The target is a collagenase NC10/endostatin domain-containing protein from Chordata.

Target sequence: MAFLLSFLQLHLVALNLPFSAGLTATYRAFLSSHLQDLATVVRKTDRYNLPIVNLKGEMLFHNWESIFKGNGGEFNINVPIYSFDGRNVMTDPSWPQKVIWHGSTANGIRMVSNYCEAWHTSDLAAMGQASPLKKGKLLDQKAYSCSNQFIVLCIENSFVSDPQGK

Starting minibinder sequence: VTAFDMLSPEQLAEVRRRAAVQLRHLEAARRRFLEFLANSENLTPEEVGLLRQELTAADFMREVARRRAAGDYSDPYAYYKPR

Here is the predicted structure of the unmutated complex.
């Protein structure tokens, strides 16, 4: 089972904190980069057979691949997307702009030079692809300045090895 | 209605296994995060506040993972209230 969650983007001094590294061990950011298309963030064998759910286990998408069918990643807006601390990102005032970063086309393919330099810059002149959520679409994408503090979603990482390995 | 209601016993066993792995990662990350805070210098109060928000989120996710690993798929809000 894969969870689609969100958390604040860490632009401050210690944004590469050990906690963020721990979260990326069990989750992947819903982002394209120069090395990876968004559609490939979930491993191939898990793209068709697992529902995408929120923190409560409520269904957002039938499977990973359904996000990228070219309809803009359409979902039922009445099913909330929750942050890692359990807040509804669609309504909580901590996210005044209900927009998600992803750096991608509607098909989950990276937009060249539109992923904020692999999410390492907040420079006003750098650009990233993002989508407002108000129409119930994850990938209704448009280019925005990387100085914007938008939402970063995360998906469960099915490749996570057990740290208690043999 | 949640996806958990539709899973077979074998699928639920896999959910529990993944939750247990996730829990161990969150515990290790929590230890590293607390060590970072204990050794940090020159953090502003705003930066400390943001880091404490991250710890709260990690503690919430850790409790969710712990419950799921034990087969408790209840609504997280039934047992955890963020401040």
């Amino acid at each position: 089972m894969a969870f689609l969650l969100s958390f604040l983007q860490l632009h401050l001094v210690a944004l590469n904190l050990p906690f963020s590294a721990g979260l990326t061990a069990t989750y992947r950011a819903f982002l394209s980069s120069h090395l990876q298309d968004l559609a490939t963030v979930v491993r191939k064998t898990d793209r068709y057979n697992l529902p995408i759910v929120n923190l409560k286990g409520e269904m957002l998408f039938h499977n990973w691949e359904s996000i990228f069918k070219g309809n803009g990643g359409e979902f039922n807006i009445n099913v909330p997307i929750y942050s890692f601390d359990g807040r509804n990102v669609m309504t909580d005032p901590s996210w005044p702009q209900k927009v998600i970063w992803h750096g991608s086309t509607a098909n989950g393919i990276r937009m060249v030079s539109n992923y904020c330099e692999a999410w390492h810059t907040s420079d006003l002149a750098a650009m990233g692809q993002a989508s407002p959520l108000k129409k119930g679409k994850l990938l209704d994408q448009k280019a925005y300045s990387c100085s914007n503090q938008f939402i970063v979603l995360c998906i469960e990482n099915s490749f996570v090895s057990d740290p208690q390995g043999k | 209605v949640t996806a958990f209601d539709m899973l077979s016993p074998e699928q639920l066993a896999e959910v529990r296994r993944r939750a247990a792995v996730q829990l161990r990662h969150l515990e290790a990350a929590r230890r590293r995060f607390l060590e970072f805070l204990a050794n940090s210098e020159n953090l502003t109060p705003e930066e400390v506040g943001l880091l404490r928000q991250e710890l709260t989120a990690a503690d919430f996710m850790r409790e969710v993972a712990r419950r799921r690993a034990a087969g408790d798929y209840s609504d997280p809000y039934a047992y955890y209230k963020p401040r």

All structures and binding effects described here come from computation rather than measurement.

Problem: The starting design is the first baseline, the best design so far. What does H25->D, in the binder's first helix, do to it?

Solution: The mutant comes out behind in the prediction. H25 rests against target A25, T26, V160 and P163 and hydrogen-bonds to the backbone of target S161. With aspartate, the binder cannot be placed reliably. A short, negative side chain probably suits this patch poorly, and H25 stays.

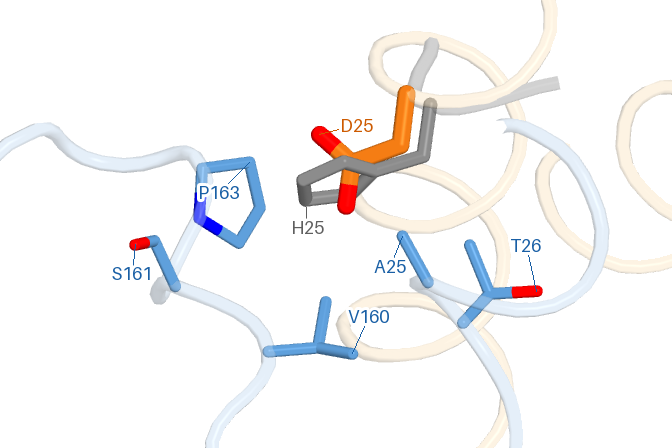
H25->D beside target A25, T26, V160, S161 and P163, with the old side chain gray, the new one orange and target residues blue. Here and below, any dashes link polar atoms that lie close in one sampled model; the discussion ignores those that don't recur across predictions.

Problem: How does Q53->R/Y77->L fare, changing the second helix and the loop after it?

Solution: It gives a predicted gain and becomes the baseline. Binder position 53 has no lasting target contact either way. Y77 touches target K56 and G86 and hydrogen-bonds to the G86 backbone; leucine gives up that bond, keeps both neighbours and adds target Y82. Nonpolar packing may outweigh the bond, though neither substitution is tested alone.

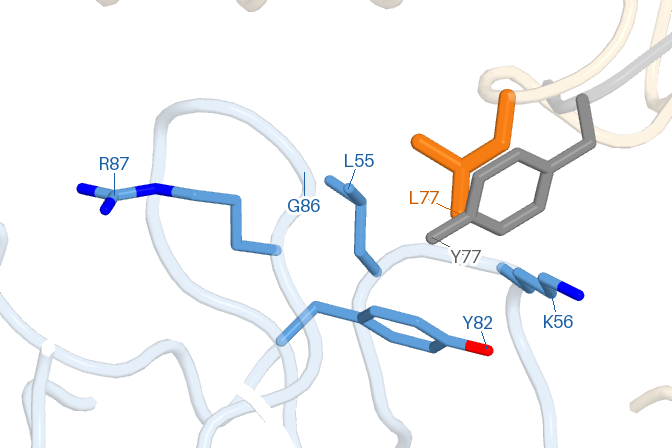
Y77->L with target L55, K56, Y82, G86 and R87.

Problem: What follows from E54->F in the second helix?

Solution: This mutant comes out ahead in the prediction, and F54 is carried forward. The glutamate lies against target S20, whereas phenylalanine meets target N16, F19 and L23. The binder shifts, moving its P76 from target K56 to L55. An aromatic ring plausibly suits the greasy F19 and L23 better than a carboxylate, which is costly to take out of water.

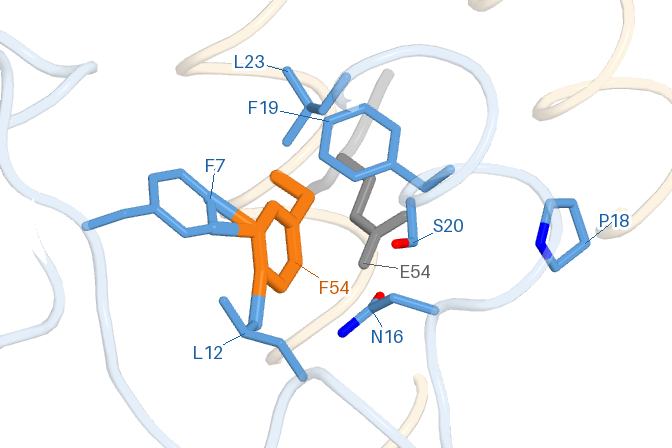
E54->F among target F7, N16, F19, S20 and L23.

Problem: Suppose each helix trades away an arginine, as R18->D/R68->S. What happens?

Solution: The predicted loss is large, so both arginines stay. R18 forms a salt bridge with target D46, and R68 hydrogen-bonds to the backbone of target L55. S68 holds no steady contact, while D18 reaches target V160 and the F159 backbone but sits near the negative target E156. The binder also shifts, breaking the bridge from its R24 to target D162. Repulsion and lost anchors may both contribute.

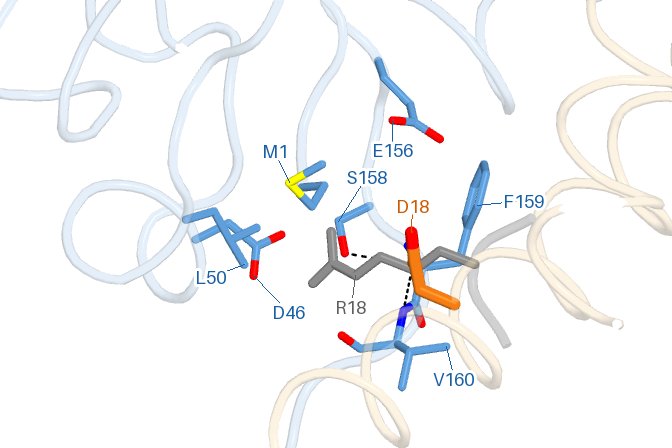
R18->D near target D46, E156, F159 and V160.

Problem: Where does Q22->R/L77->F, in the first helix and the final loop, leave the design?

Solution: It is about level in the prediction, and the baseline stands. Q22 touches target T26 and hydrogen-bonds to E156; arginine keeps T26, forms a salt bridge with E156 and bonds to target Y27. F77 has the same target neighbours as leucine: L55, K56, Y82 and G86. The substitutions could each be neutral or could offset one another.

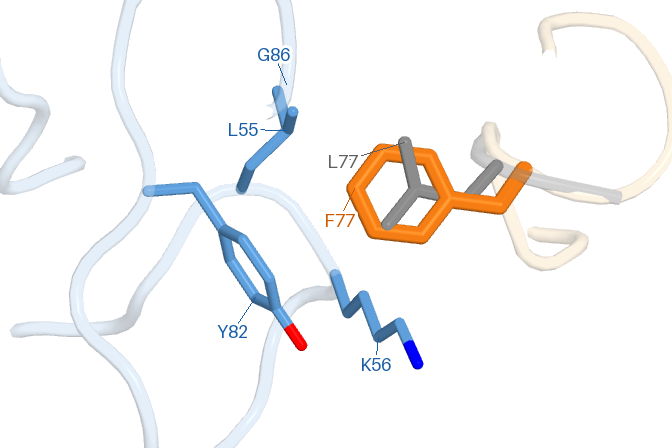
L77->F against target L55, K56, Y82 and G86.

Problem: What is the effect of L50->I in the second helix?

Solution: The prediction hardly moves, so L50 remains. Leucine only grazes target L12 and N16, and isoleucine settles against L12. Binder A29 and F36 pick up target F19 and L17, respectively, to no evident benefit. This lightly engaged position seems to accept either hydrophobic shape.

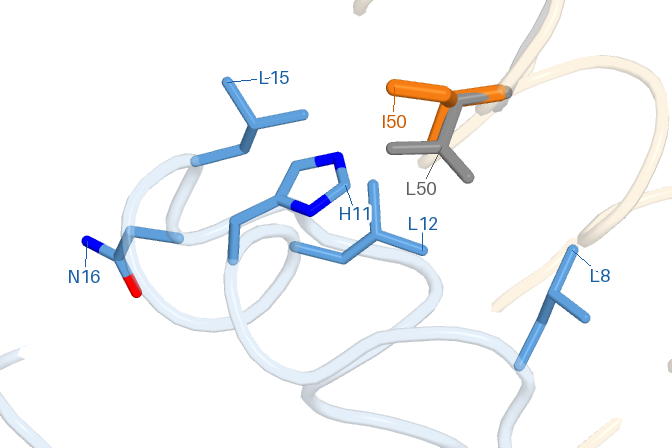
L50->I alongside target L8, H11, L12, L15 and N16.

Problem: How does the design respond to P76->W in the final loop?

Solution: A predicted loss results, and proline is retained. P76 sits on target L55, but tryptophan finds no stable partner. Binder L77 also loses target G86, although binder M61 and V64 gain contacts. Proline restricts the backbone, so it may hold this loop in a shape that fits the target.

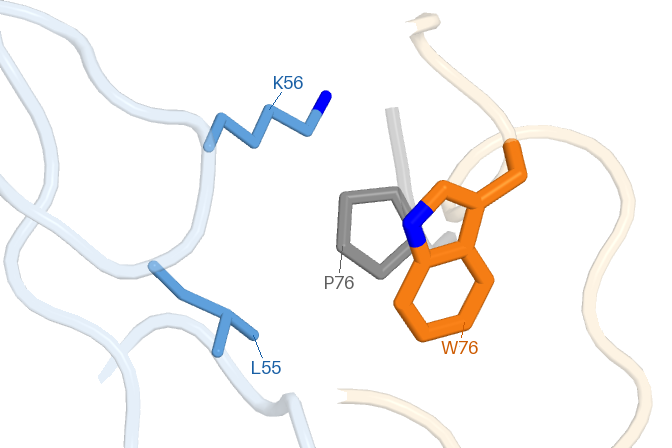
P76->W next to target L55 and K56.

Problem: What comes of F60->K/D75->Q, in the second helix and the final loop?

Solution: The pair falls far behind in the prediction and is set aside. In the baseline, F60 covers target L55, F84, D85 and G86, and D75 makes a salt bridge with target K56. The mutant has no dependable modelled placement. It removes both a hydrophobic ring and a charge pair, and either could be responsible.

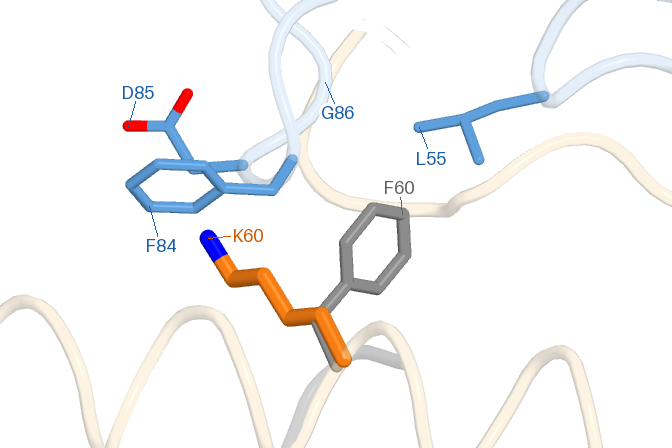
F60->K with target L55, F84, D85 and G86.

Problem: Back in the first helix, what does H25->R do?

Solution: Arginine comes out ahead in the prediction and joins the baseline. Histidine's packing and its bond to target S161 give way to hydrogen bonds with the backbone of target N157 and F159. Binder R18 also gains target L50, and binder Q22 bonds to the target T26 backbone. A long hydrogen-bond donor can reach backbone oxygens, which may explain why arginine suits a site where aspartate does not.

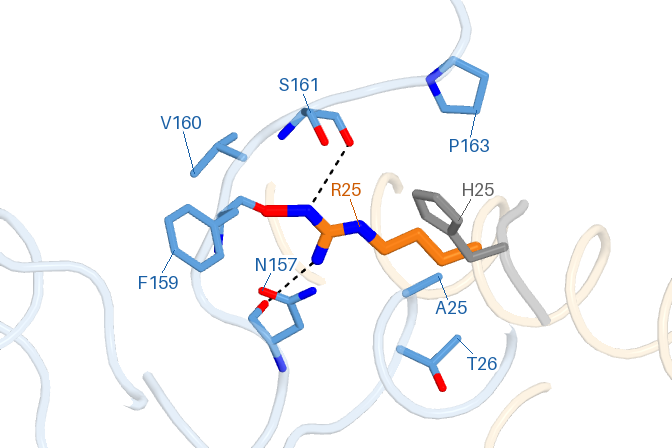
H25->R amid target A25, T26, N157, F159 and S161.

Problem: One residue earlier, how does R24->N compare?

Solution: There is no clear predicted change, and R24 is kept. In this baseline, neither arginine nor asparagine at binder position 24 engages the target consistently. The salt bridge that R24 makes with target D162 in the starting design is already absent, so there is probably little to lose.

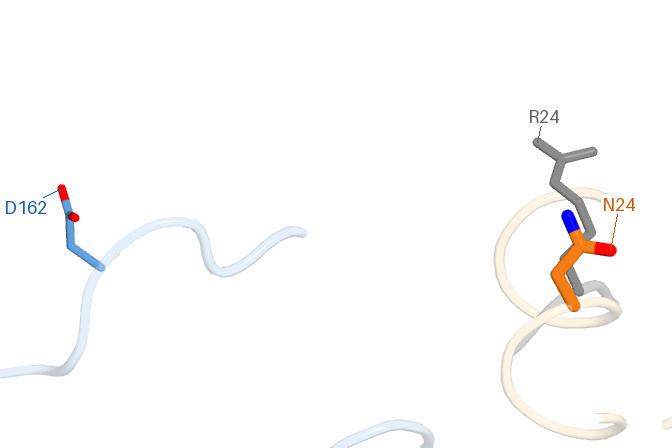
R24->N and target D162.

Problem: What about R24->N/A57->K, which adds a substitution in the second helix?

Solution: This combination brings a predicted loss and is dropped. N24 again has no steady partner and is neutral alone, which points to K57. Alanine fits against target F84; lysine touches F84 and D85 but brings its positive charge close to target R87. Repulsion, or extra bulk beside the ring, is a likely cost.

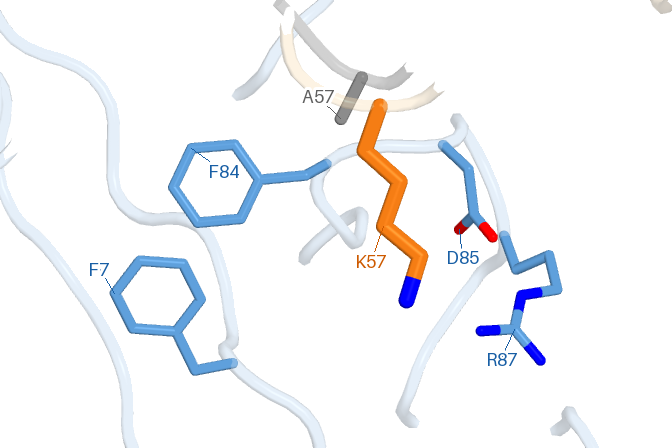
A57->K near target F7, F84, D85 and R87.

Problem: How does R25->Y, in the first helix, turn out?

Solution: Tyrosine comes out behind in the prediction, leaving R25 in place. It recreates the histidine pattern, lying against target A25, T26, V160 and P163 and bonding to the S161 backbone. Arginine's bonds to target N157 and F159 disappear. Since both rings trail arginine, those backbone bonds appear to be worth more than ring packing here.

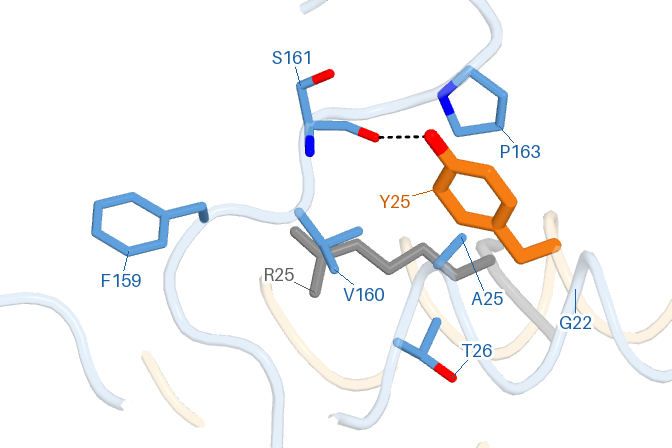
R25->Y beside target A25, T26, F159, V160, S161 and P163.

Problem: What does T2->S change in the binder's opening loop?

Solution: The prediction is essentially a tie, and T2 stays. Threonine rests on target G57, while serine only brushes target K56 and G57. Serine keeps the hydroxyl and lacks the methyl group, so that small piece of packing seems to matter little.

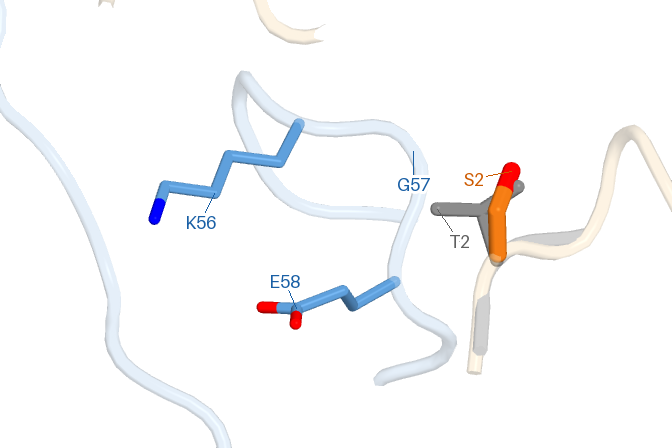
T2->S by target K56, G57 and E58.

Problem: Where does R18->K, in the first helix, stand against the baseline?

Solution: It draws roughly even in the prediction and is not adopted. Lysine preserves the salt bridge to target D46 and the contact with target L50. It avoids arginine's closeness to the positive target R43, but binder E14 now sits near the negative D46. Either long, positive side chain apparently serves.

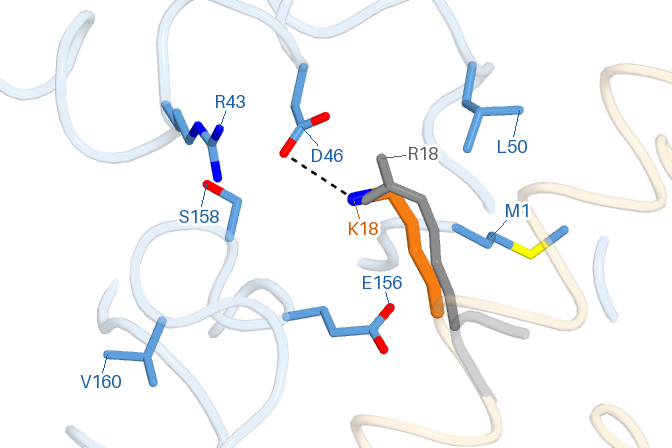
R18->K with target R43, D46, L50 and E156.

Problem: What happens with L26->R, further along the same helix?

Solution: A large predicted loss follows, so leucine remains. L26 leans on target T26, and with arginine the binder's position becomes uncertain. A long, charged group may be hard to accommodate there, though leucine's modest contact does not by itself explain the size of the effect.

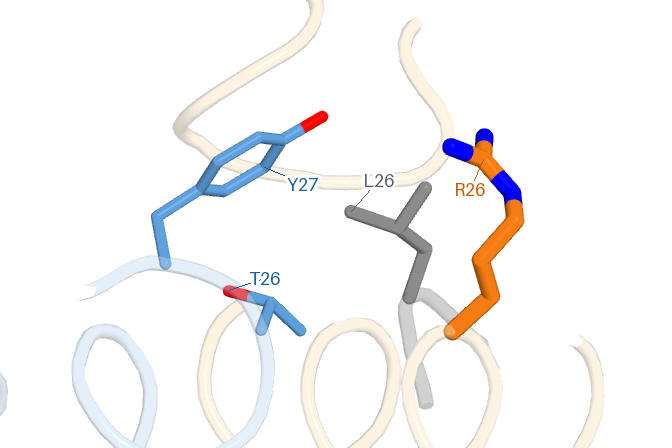
L26->R, overlaid on the baseline's pose, near target T26 and Y27.

Problem: And how does L51->R fare in the second helix?

Solution: It lands behind in the prediction, and the baseline holds. Leucine lies against target F19, whereas arginine contacts target L17. Binder A58 picks up F19, but binder F54 loses target L23. A charged side chain probably fits this hydrophobic patch less well than leucine.

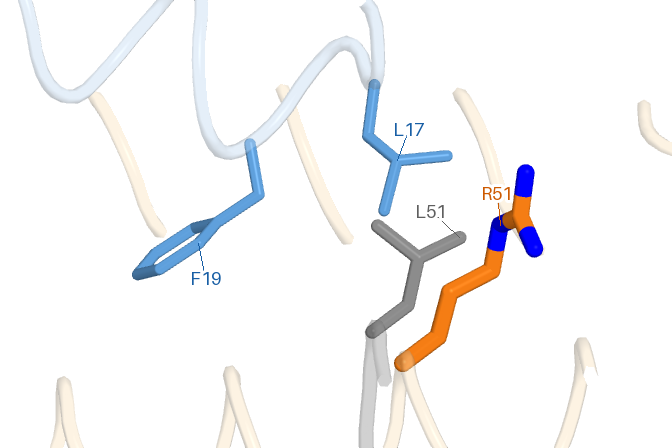
L51->R with target L17 and F19.

Problem: What results from R17->E/L51->D, which places an acid in each helix?

Solution: The mutant comes out far behind in the prediction, and neither substitution is kept. R17 only skims target V160, while L51 meets target F19; the mutant yields no trustworthy arrangement of the complex. Aspartate beside F19 is a plausible cause, since arginine at binder position 51 also loses, but E17 may share the blame.

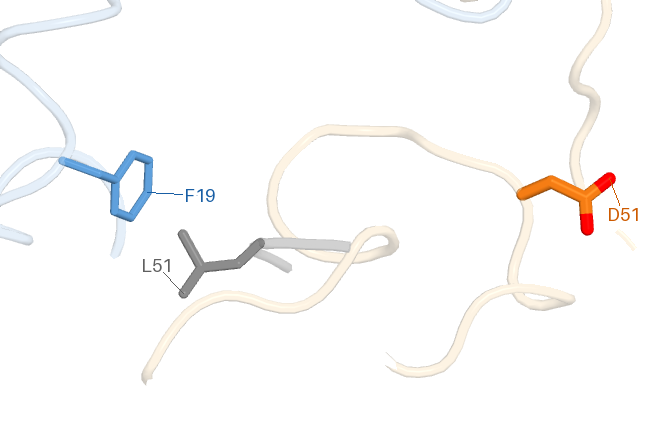
L51->D, superimposed on the baseline's pose, beside target F19.

The best design overall carries H25->R/Q53->R/E54->F/Y77->L. It comes out far ahead of the start in the prediction, with a confidently modelled interface.

Final sequence: VTAFDMLSPEQLAEVRRRAAVQLRRLEAARRRFLEFLANSENLTPEEVGLLRRFLTAADFMREVARRRAAGDYSDPLAYYKPR

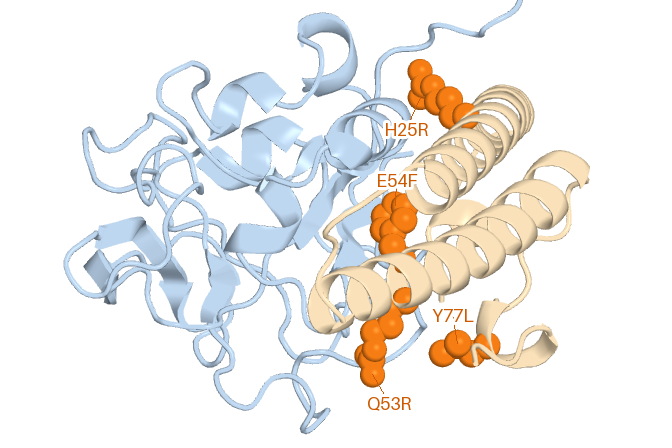
The final complex, with the target pale blue, the binder pale orange and side chains that differ from the start as orange spheres.

Against this target, the predictions favor a hydrophobic face on the binder. Binder F33, F36 and L51 gather around target F19, and binder F54 reaches target F7 and L23. Binder F60 and M61 cover target L55 and F84, with a small A57 alongside. In the final loop, the favored design has proline at 76 and a nonpolar residue at 77, near target L55 and Y82.

Around that face, they favor well-matched polar groups: arginine at binder position 25 for the backbone of target N157 and F159, and arginine or lysine at 18 for target D46. The best design also keeps binder A3 and R68 bonded to the backbone of target G57 and L55, respectively, and binder D75 paired with target K56, though none of these is tested alone. Binder positions 2, 24 and 50 tolerate the substitutions tried.

The predictions disfavor charge in place of the binder's leucines at 26 and 51, glutamate at 54, lysine at 57, tryptophan at 76, and an acid or a ring instead of arginine at 25. They also weigh heavily against the paired substitutions R18->D/R68->S and F60->K/D75->Q.